# Reading a minibinder's interface with a DUF3601 protein

The target is a DUF3601 domain-containing protein from Sphingobium yanoikuyae, possibly just one domain of it.

Target sequence: MAANRRYMVVSEFVDFDGHVHREGEAWTFLGASYLPYDDGQSLFVSPDGKSEWHIRLQWRPDAQGHILDHFERYVQLEEVG

The site centres on a strand running from target Phe29 to Leu35. Around it lie loops bearing Pro36 and Trp59, the acidic Asp39, and a helix carrying Leu68 and Phe71. Our 88-residue minibinder meets this surface mainly through two helices.

Starting binder: GPLPLLPLADFPEEGFEPESVTREPDGDNDLVIIEDKNGRVAIFEAPARHADNLVNVLRNFDKLSPEKKERVRRMLAFFFSLARRRRQ

Here is the predicted structure of the unmutated complex.
């Protein structure tokens, strides 16, 4: 994901904290962080340019591994026309 | 002679073992330049907080278990692939 580019959820997923990200949800990518110890993958995003959301995912089969392995199925660059 | 600019085309996921990591400012983002032990190079454009994490993880790559090394390769491929979706 590239900084300050806008992305859209194209298939619903549930993050580590149980938050549901529905199709049509859009935000600007602000950054990410990978933590090797617990295979944590944080995404930092802004839905409105004023607030920052922390989307937490985990690179594990019993968590969000399927989302991360196939992320293009869930989140895509927002179409510009 | 001048070396060509490294392409942002494909991440060489299989067998990629970082040997050196260089970070250079590039406007609002940083360039993270990764050379592996076979001379393959990957260039990643990232916001500062993302670049900080990448540099730290990659400079400590050799200390990771084989399982974690593979996870880092998948993580790099993940972000590199999404960055490449720009059209020429």
């Amino acid at each position: 994901m590239a900084a300050n580019r806008r992305y859209m959820v194209v298939s619903e997923f549930v993050d580590f904290d149980g938050h549901v990200h529905r199709e049509g949800e859009a935000w600007t990518f602000l950054g990410a962080s990978y933590l090797p110890y617990d295979d944590g993958q944080s995404l930092f995003v802004s839905p409105d340019g004023k607030s920052e959301w922390h989307i937490r995912l985990q690179w594990r089969p019993d968590a969000q591994g399927h989302i991360l392995d196939h992320f293009e199925r869930y989140v895509q660059l927002e179409e510009v026309g | 002679g001048p070396l060509p600019l490294l392409p942002l085309a494909d991440f060489p996921e299989e067998g990629f073992e970082p040997e050196s990591v260089t970070r250079e400012p590039d406007g609002d983002n940083d360039l993270v330049i990764i050379e592996d032990k076979n001379g393959r190079v990957a260039i990643f454009e990232a916001p500062a907080r993302h670049a900080d994490n990448l540099v730290n993880v990659l400079r400590n790559f050799d200390k990771l278990s084989p399982e974690k090394k593979e996870r880092v390769r998948r993580m790099l491929a993940f972000f590199f692939s999404l960055a490449r979706r720009r059209r020429q």

Every structure and binding outcome here is computed, and none has been measured. Each mutant is made from the reference, the best design so far, and its mutations are discarded unless it becomes the new reference. Mutated residues always belong to the binder.

## 1. Positions 49, 68 and 83

Arg49 pairs with target Glu52 and rests on Phe44, Lys68 binds target Asp39 and the Pro36 backbone, and Ala83 grazes target Met1. How would arginine 49 to leucine, lysine 68 to alanine and alanine 83 to phenylalanine change engagement?

Prediction: It weakens. No reliable arrangement emerges, plausibly because neutral side chains cannot maintain the salt bridges.

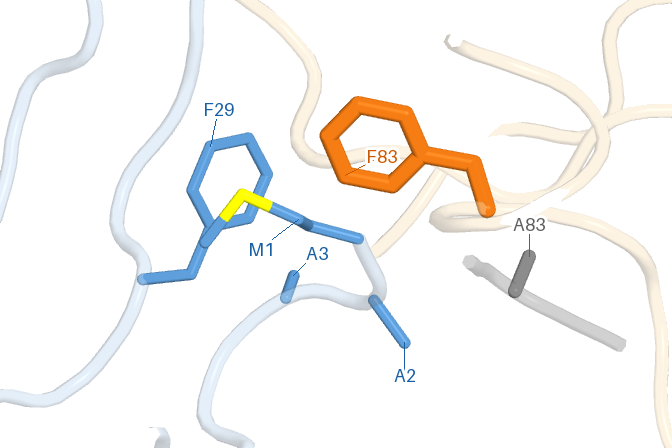
Alanine 83 to phenylalanine, overlaid on the reference pose near target Met1 and Phe29, with the old side chain gray, the new one orange and target residues blue. Only one of the repeated predictions is pictured each time, with dashes for its possible hydrogen bonds; the text follows the consensus of the predictions, so the two can differ.

## 2. Positions 64, 72 and 79

Leu64 brushes target Pro36, Val72 meets Tyr34, and Phe79 lies against target Phe29, Ala32, Gln41 and Leu43. Do leucine 64 to valine, valine 72 to lysine and phenylalanine 79 to asparagine impair binding?

Prediction: Yes, binding is impaired. The binder's placement becomes uncertain, perhaps because polar groups face largely hydrophobic partners.

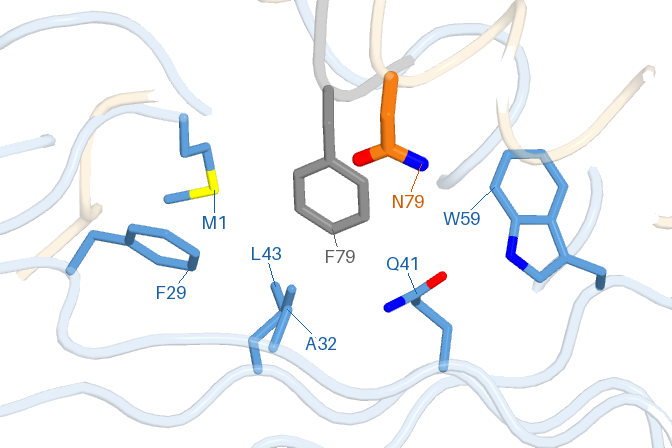
Phenylalanine 79 to asparagine, overlaid on the reference pose near target Phe29, Ala32 and Leu43.

## 3. Positions 79 and 83

Phe79 covers the target's Phe29 patch, and Ala83 just reaches target Met1. Rate phenylalanine 79 to valine with alanine 83 to valine: helps, hurts, or neutral?

Prediction: About neutral, so the reference stays. Val79 only skims target Ala32, but the binder shifts. Val83 makes a backbone hydrogen bond to target Arg5, and binder Leu82 reaches Phe29, which may compensate for the missing ring.

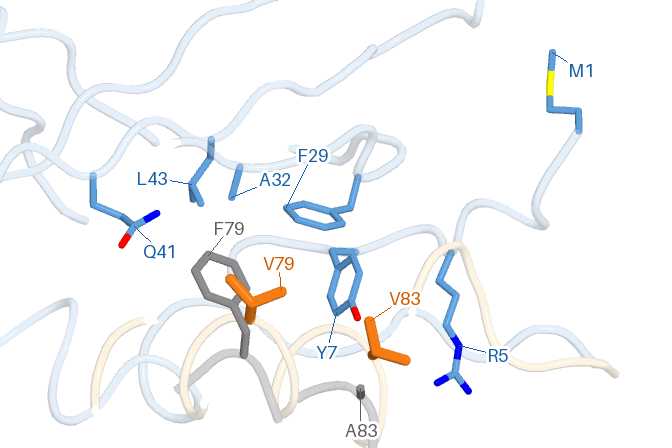
Phenylalanine 79 and alanine 83 to valine, with target Arg5, Phe29 and Ala32.

## 4. Positions 29 and 75

Asn29 lightly touches target Ala3, while Met75 nestles against target Tyr34 and Trp59. Do asparagine 29 to glutamine and methionine 75 to arginine compromise recognition?

Prediction: Yes, severely. The complex is poorly defined, and burying a charge among aromatic rings is a likely cost.

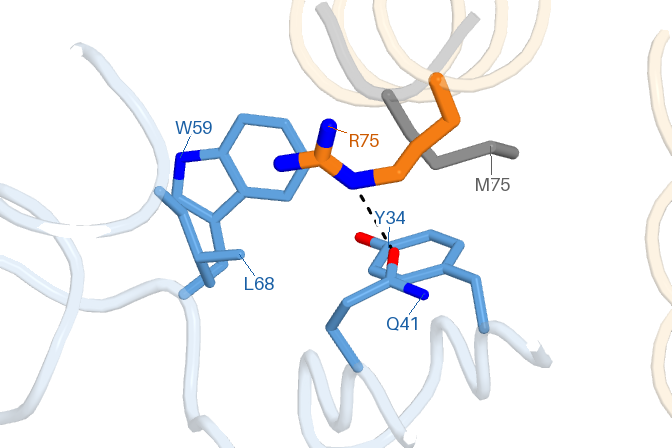
Methionine 75 to arginine, with target Tyr34 and Trp59.

## 5. Positions 47 and 71

Pro47 sits on target Ala3, Phe29 and Leu30. Arg71 pairs with target Asp39 and leans on Trp59. What do proline 47 to isoleucine and arginine 71 to glutamate do to engagement?

Prediction: They weaken it greatly, leaving no dependable pose. Glutamate would be expected to repel Asp39, and losing proline may loosen the binder's loop.

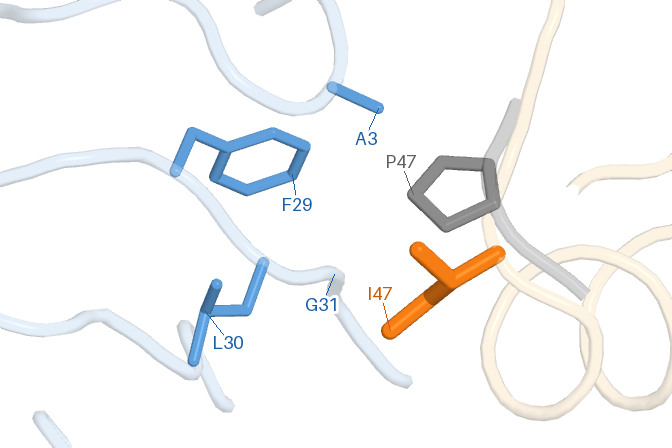
Proline 47 to isoleucine, overlaid on the reference pose near target Phe29 and Leu30.

## 6. Positions 49 and 53

Arg49 contacts target Glu52 and Phe44, while Asn53 hydrogen-bonds to target Ser33 and the Tyr34 backbone. Is binding impaired by arginine 49 to phenylalanine with asparagine 53 to aspartate?

Prediction: Yes, badly, and the binder finds no clear seat. Phenylalanine cannot form the salt bridge, and aspartate lacks asparagine's donor group; either could matter.

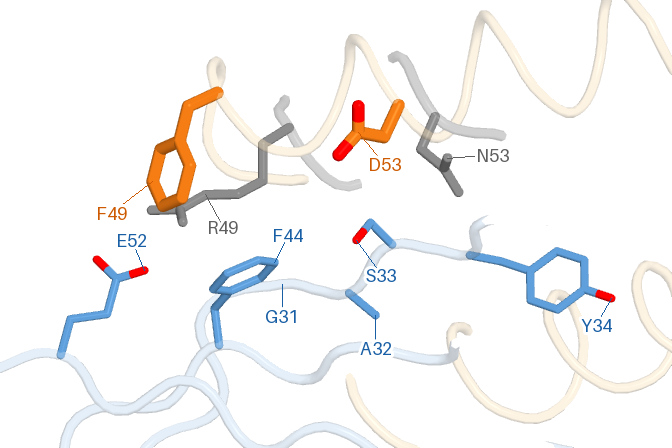
Arginine 49 to phenylalanine and asparagine 53 to aspartate, with target Ser33, Tyr34 and Glu52.

## 7. Positions 68 and 78

Lys68 holds target Asp39 and Pro36, and Phe78 fits against target Trp59, Leu68 and Phe71. Do lysine 68 to phenylalanine and phenylalanine 78 to glutamate help, hurt, or neither?

Prediction: They hurt greatly. The docking is unresolved, probably because a ring now faces an acid while an acid faces a greasy patch.

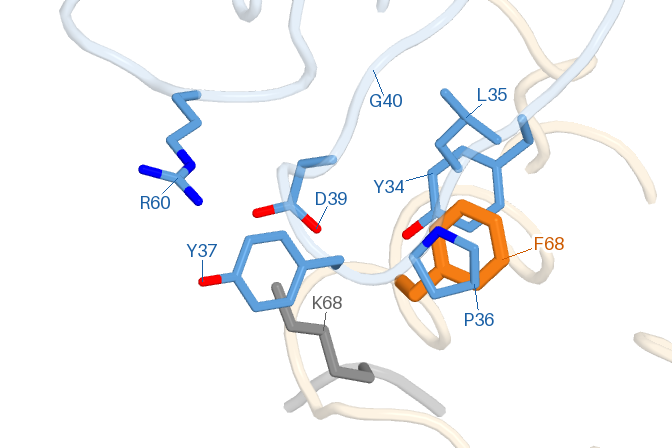
Lysine 68 to phenylalanine, overlaid on the reference pose near target Pro36 and Asp39.

## 8. Positions 50 and 71

His50 rests on target Ala32, and Arg71 spans target Asp39 and Trp59. Do histidine 50 to valine and arginine 71 to methionine compromise recognition?

Prediction: Yes, recognition is compromised, and the placement is doubtful. Methionine keeps a long chain but drops the charge, while valine may be too short to replace a ring.

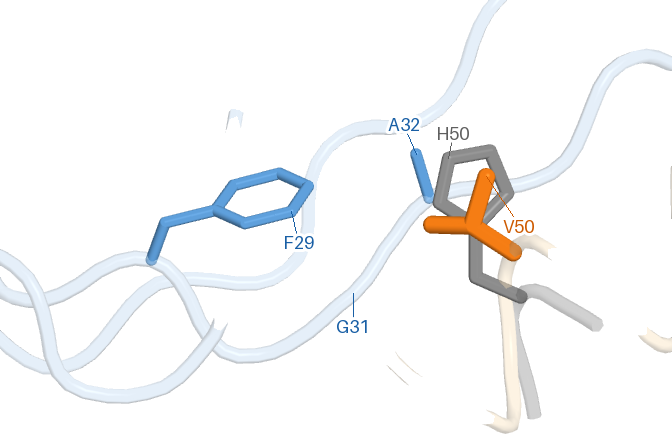
Histidine 50 to valine, with target Gly31 and Ala32.

## 9. Positions 75 and 85

Met75 touches target Tyr34 and Trp59, whereas Arg85 has no lasting partner. How would methionine 75 to leucine and arginine 85 to methionine change engagement?

Prediction: It weakens sharply, with no trustworthy complex. Branched leucine may fit poorly here, though the contacts offer no clear explanation.

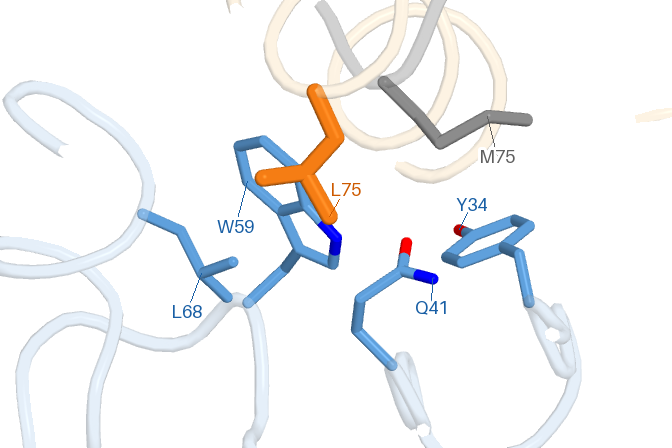
Methionine 75 to leucine, overlaid on the reference pose near target Tyr34 and Trp59.

## 10. Positions 75, 78 and 86

Met75 and Phe78 share target Trp59, and also reach target Tyr34 and Phe71 respectively. Arg86 has no regular contact. Do methionine 75 to phenylalanine, phenylalanine 78 to isoleucine and arginine 86 to aspartate impair binding?

Prediction: No, binding improves, and this mutant becomes the reference. The binder shifts, laying Phe75 across target Ala32, Ser33, Tyr34 and Gln41. Ile78 retains target Phe71, while Asp86 forms a salt bridge with target Arg5 and a backbone hydrogen bond with Ala3. Binder Arg74 and Ser81 also gain hydrogen bonds. A flat ring on the strand and a new charge pair may both contribute, but neither is isolated.

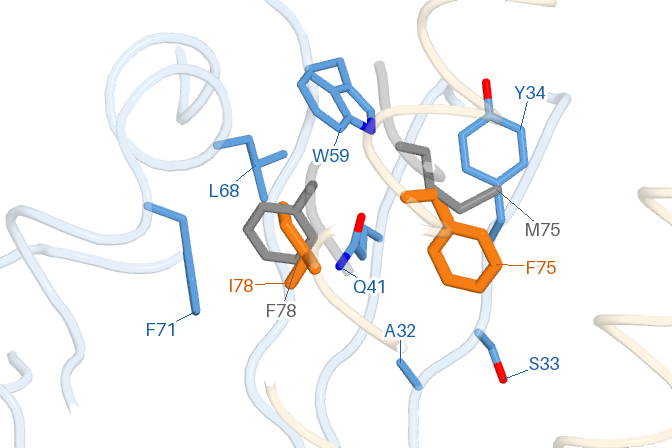
Methionine 75 to phenylalanine and phenylalanine 78 to isoleucine, with target Tyr34, Gln41 and Phe71.

## 11. Positions 50, 53 and 85

His50 now lies on target Gly31 and Phe44 and hydrogen-bonds to Ser33. Asn53 bonds to the target's Tyr34 backbone, and Arg85 to its Asn4. How would you rate histidine 50 to leucine, asparagine 53 to isoleucine and arginine 85 to tyrosine?

Prediction: They hurt badly, leaving the orientation unsettled. Neither leucine nor isoleucine can supply side-chain hydrogen bonds to the strand, a possible cause.

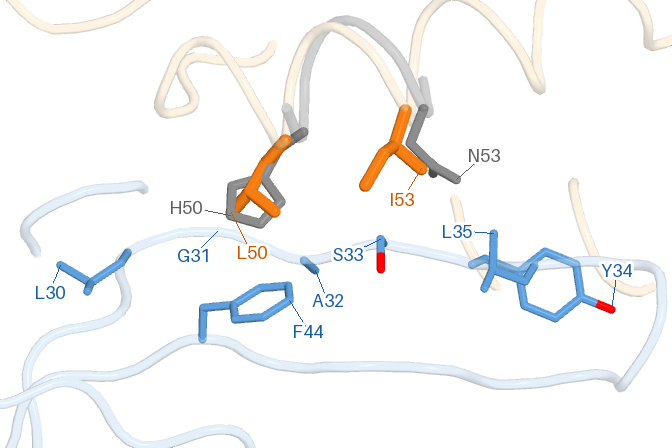
Histidine 50 to leucine and asparagine 53 to isoleucine, with target Ser33, Tyr34 and Phe44.

## 12. Positions 5, 53 and 82

Leu5 meets target Val10 and Gln76, Asn53 holds the Tyr34 backbone, and Leu82 sits among target Tyr7, Phe29 and Phe71. Do leucine 5 to proline, asparagine 53 to glutamine and leucine 82 to aspartate compromise recognition?

Prediction: Yes, heavily, and no convincing fit appears. Aspartate probably suits that aromatic cluster poorly, and glutamine may overshoot the backbone.

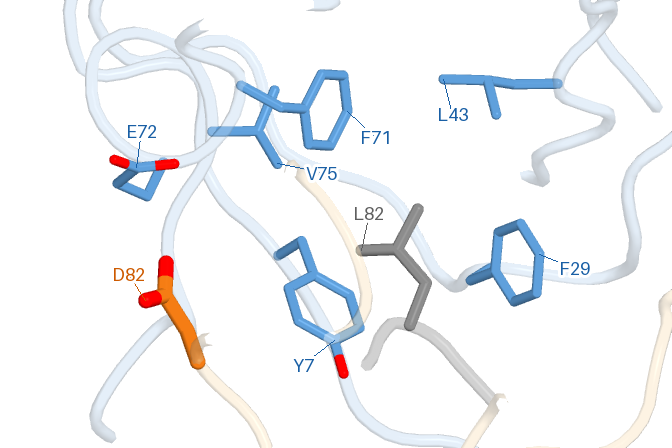
Leucine 82 to aspartate, overlaid on the reference pose near target Tyr7, Phe29 and Phe71.

## 13. Positions 71, 83 and 85

Arg71 contacts target Tyr34, Trp59 and Asp39, Ala83 touches target Phe29, and Arg85 meets target Ala2 and Asn4. How does engagement respond to arginine 71 to tryptophan, alanine 83 to valine and arginine 85 to glutamine?

Prediction: It falls steeply, and the pose is indeterminate. Val83 appeared in a neutral mutant earlier, so suspicion leans toward the bulky, uncharged tryptophan.

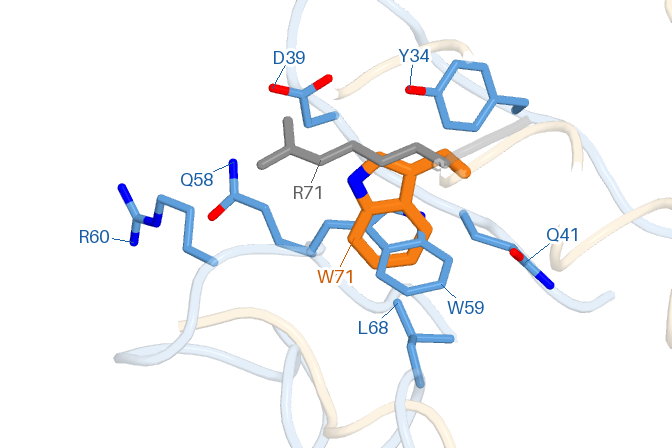
Arginine 71 to tryptophan, overlaid on the reference pose near target Asp39 and Trp59.

## 14. Positions 8, 68 and 71

Leu8 touches target Tyr7, Phe71 and Glu72, while Lys68 and Arg71 both pair with target Asp39. Do leucine 8 to methionine, lysine 68 to arginine and arginine 71 to phenylalanine impair binding?

Prediction: Yes, greatly. The interface cannot be placed with confidence. Position 68 stays positive, but that may not make up for losing the charge at 71.

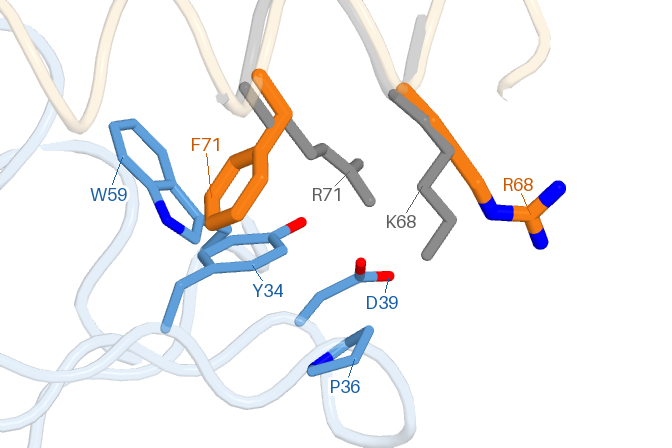
Arginine 71 to phenylalanine and lysine 68 to arginine, overlaid on the reference pose near target Asp39 and Trp59.

## 15. Positions 78 and 84

Ile78 presses on target Phe71, and Arg84 lies against the like-charged target Arg5. Rate isoleucine 78 to serine with arginine 84 to tryptophan: helps, hurts, or neutral?

Prediction: It hurts severely, and no firm arrangement results. Any relief from repulsion is perhaps outweighed by small, polar serine leaving Phe71 uncovered.

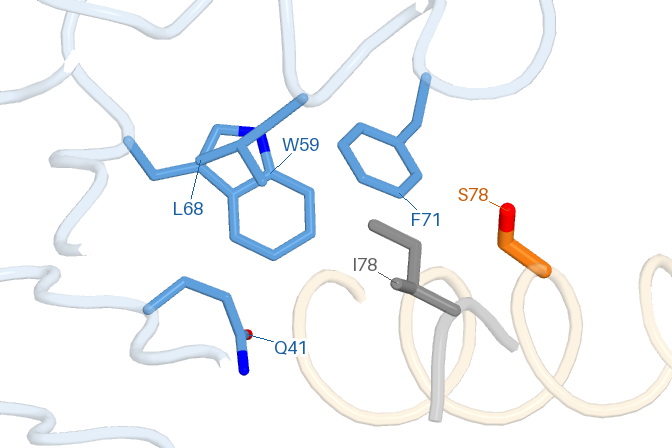
Isoleucine 78 to serine, with target Trp59, Leu68 and Phe71.

## 16. Positions 50 and 71

His50 touches target Gly31, Ser33 and Phe44, while Arg71 engages target Tyr34, Asp39 and Trp59. Do histidine 50 to phenylalanine and arginine 71 to lysine compromise recognition?

Prediction: No, recognition improves, and both mutations enter the reference. Phe50 gives up the Ser33 hydrogen bond but covers target Leu30 as well as Gly31 and Phe44. Lys71 keeps the salt bridge and adds a hydrogen bond to the target's Trp59 backbone. Since valine and leucine at 50 appeared in poorer mutants, a flat ring over glycine may be what counts, though lysine could share the credit.

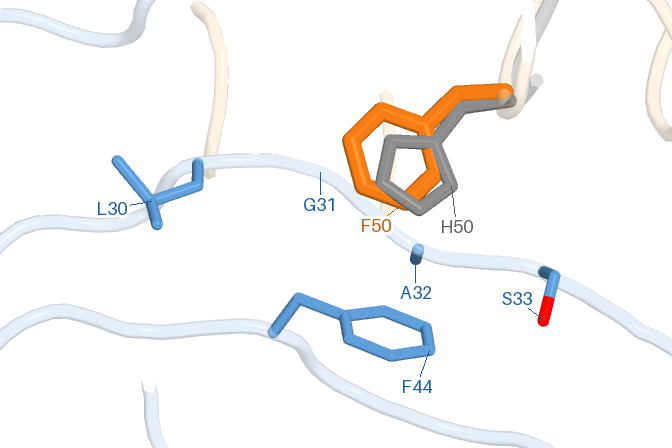
Histidine 50 to phenylalanine, with target Leu30, Gly31 and Phe44.

## 17. Positions 45, 68 and 71

Glu45 grazes target Met1. Lys68 and Lys71 share target Asp39 and bond to the Pro36 and Trp59 backbones respectively. How would glutamate 45 to alanine, lysine 68 to methionine and lysine 71 to tyrosine change engagement?

Prediction: It weakens drastically. No credible pose remains, probably because Asp39 loses its positive partners.

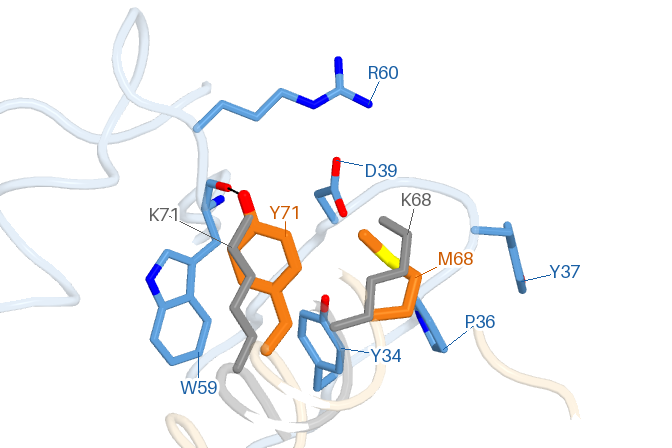
Lysine 71 to tyrosine and lysine 68 to methionine, with target Pro36, Asp39 and Trp59.

## 18. Positions 71, 75 and 84

Lys71 binds target Asp39 and Trp59, Phe75 covers target Ala32 to Tyr34 and Gln41, and Arg84 now has no stable partner. Do lysine 71 to leucine, phenylalanine 75 to methionine and arginine 84 to tyrosine impair binding?

Prediction: Yes, binding is impaired. Leu71 still touches Asp39 and Trp59, but without the salt bridge or hydrogen bond. Met75 leaves Ala32 and Ser33 for target Asp39, Gly40 and Trp59, while Tyr84 brushes target Tyr7. Binder Arg74 also loses its backbone hydrogen bonds to the target. The new packing apparently cannot replace these polar links.

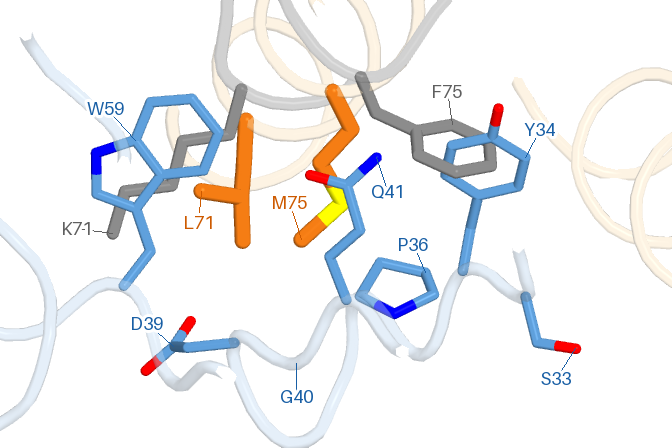
Phenylalanine 75 to methionine and lysine 71 to leucine, with target Tyr34, Asp39 and Trp59.

## 19. Positions 45, 64 and 87

Glu45 skims target Met1, Leu64 rests on target Pro36, and Arg87 makes no persistent contact. Do glutamate 45 to aspartate, leucine 64 to methionine and arginine 87 to alanine help, hurt, or neither?

Prediction: They help, and this mutant becomes the reference. Met64 stays on Pro36, while Asp45 and Ala87 have no steady partners. Binder Val57 picks up target Tyr34 as Lys71 releases it. These small changes do not clearly explain the gain.

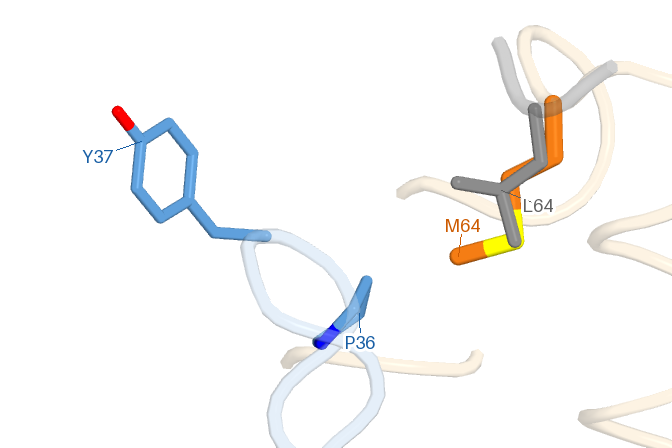
Leucine 64 to methionine, with target Pro36 and Tyr37.

## What the target wants

The overall best is mutant 19, which also carries the mutations of mutants 10 and 16. Its interface is confidently modelled, and it is predicted to bind far better than the starting design.

Final binder: GPLPLLPLADFPEEGFEPESVTREPDGDNDLVIIEDKNGRVAIFDAPARFADNLVNVLRNFDKMSPEKKEKVRRFLAIFFSLARRDAQ

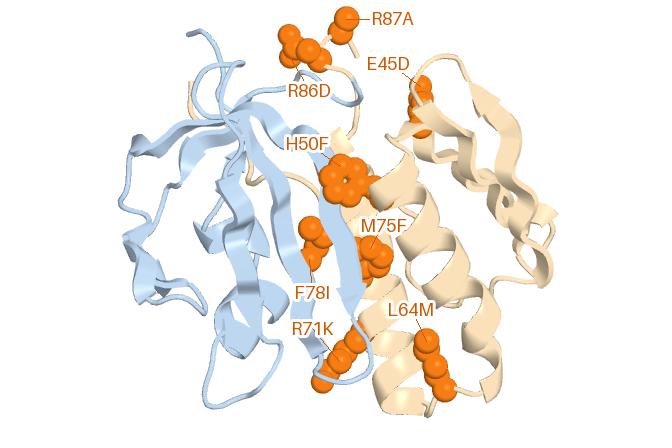
The final complex, with the target pale blue, the binder pale orange and side chains that differ from the start as orange spheres.

Because the mutations come in groups, each positional preference is an inference. The predictions favor flat aromatic rings at binder positions 50 and 75, lying along the target strand from Leu30 to Tyr34. They favor positive side chains at 68 and 71 beside target Asp39, with lysines that also reach the backbone. Binder Asn53 bonds to the Tyr34 backbone and Arg49 pairs with target Glu52, and every mutant replacing either fares worse.

Hydrophobic side chains are favored at binder 78, 79 and 82, facing target Tyr7, Phe29 and Phe71, although 78 and 79 need not be aromatic. Binder Val57, Met64 and Val72 cover target Tyr34 and Pro36, and an acid at 86 may suit target Arg5.

The predictions argue against polar or charged groups on the hydrophobic patches, against removing positive charge near Asp39, and against assuming that leucine can stand in for a ring at 50 or 75.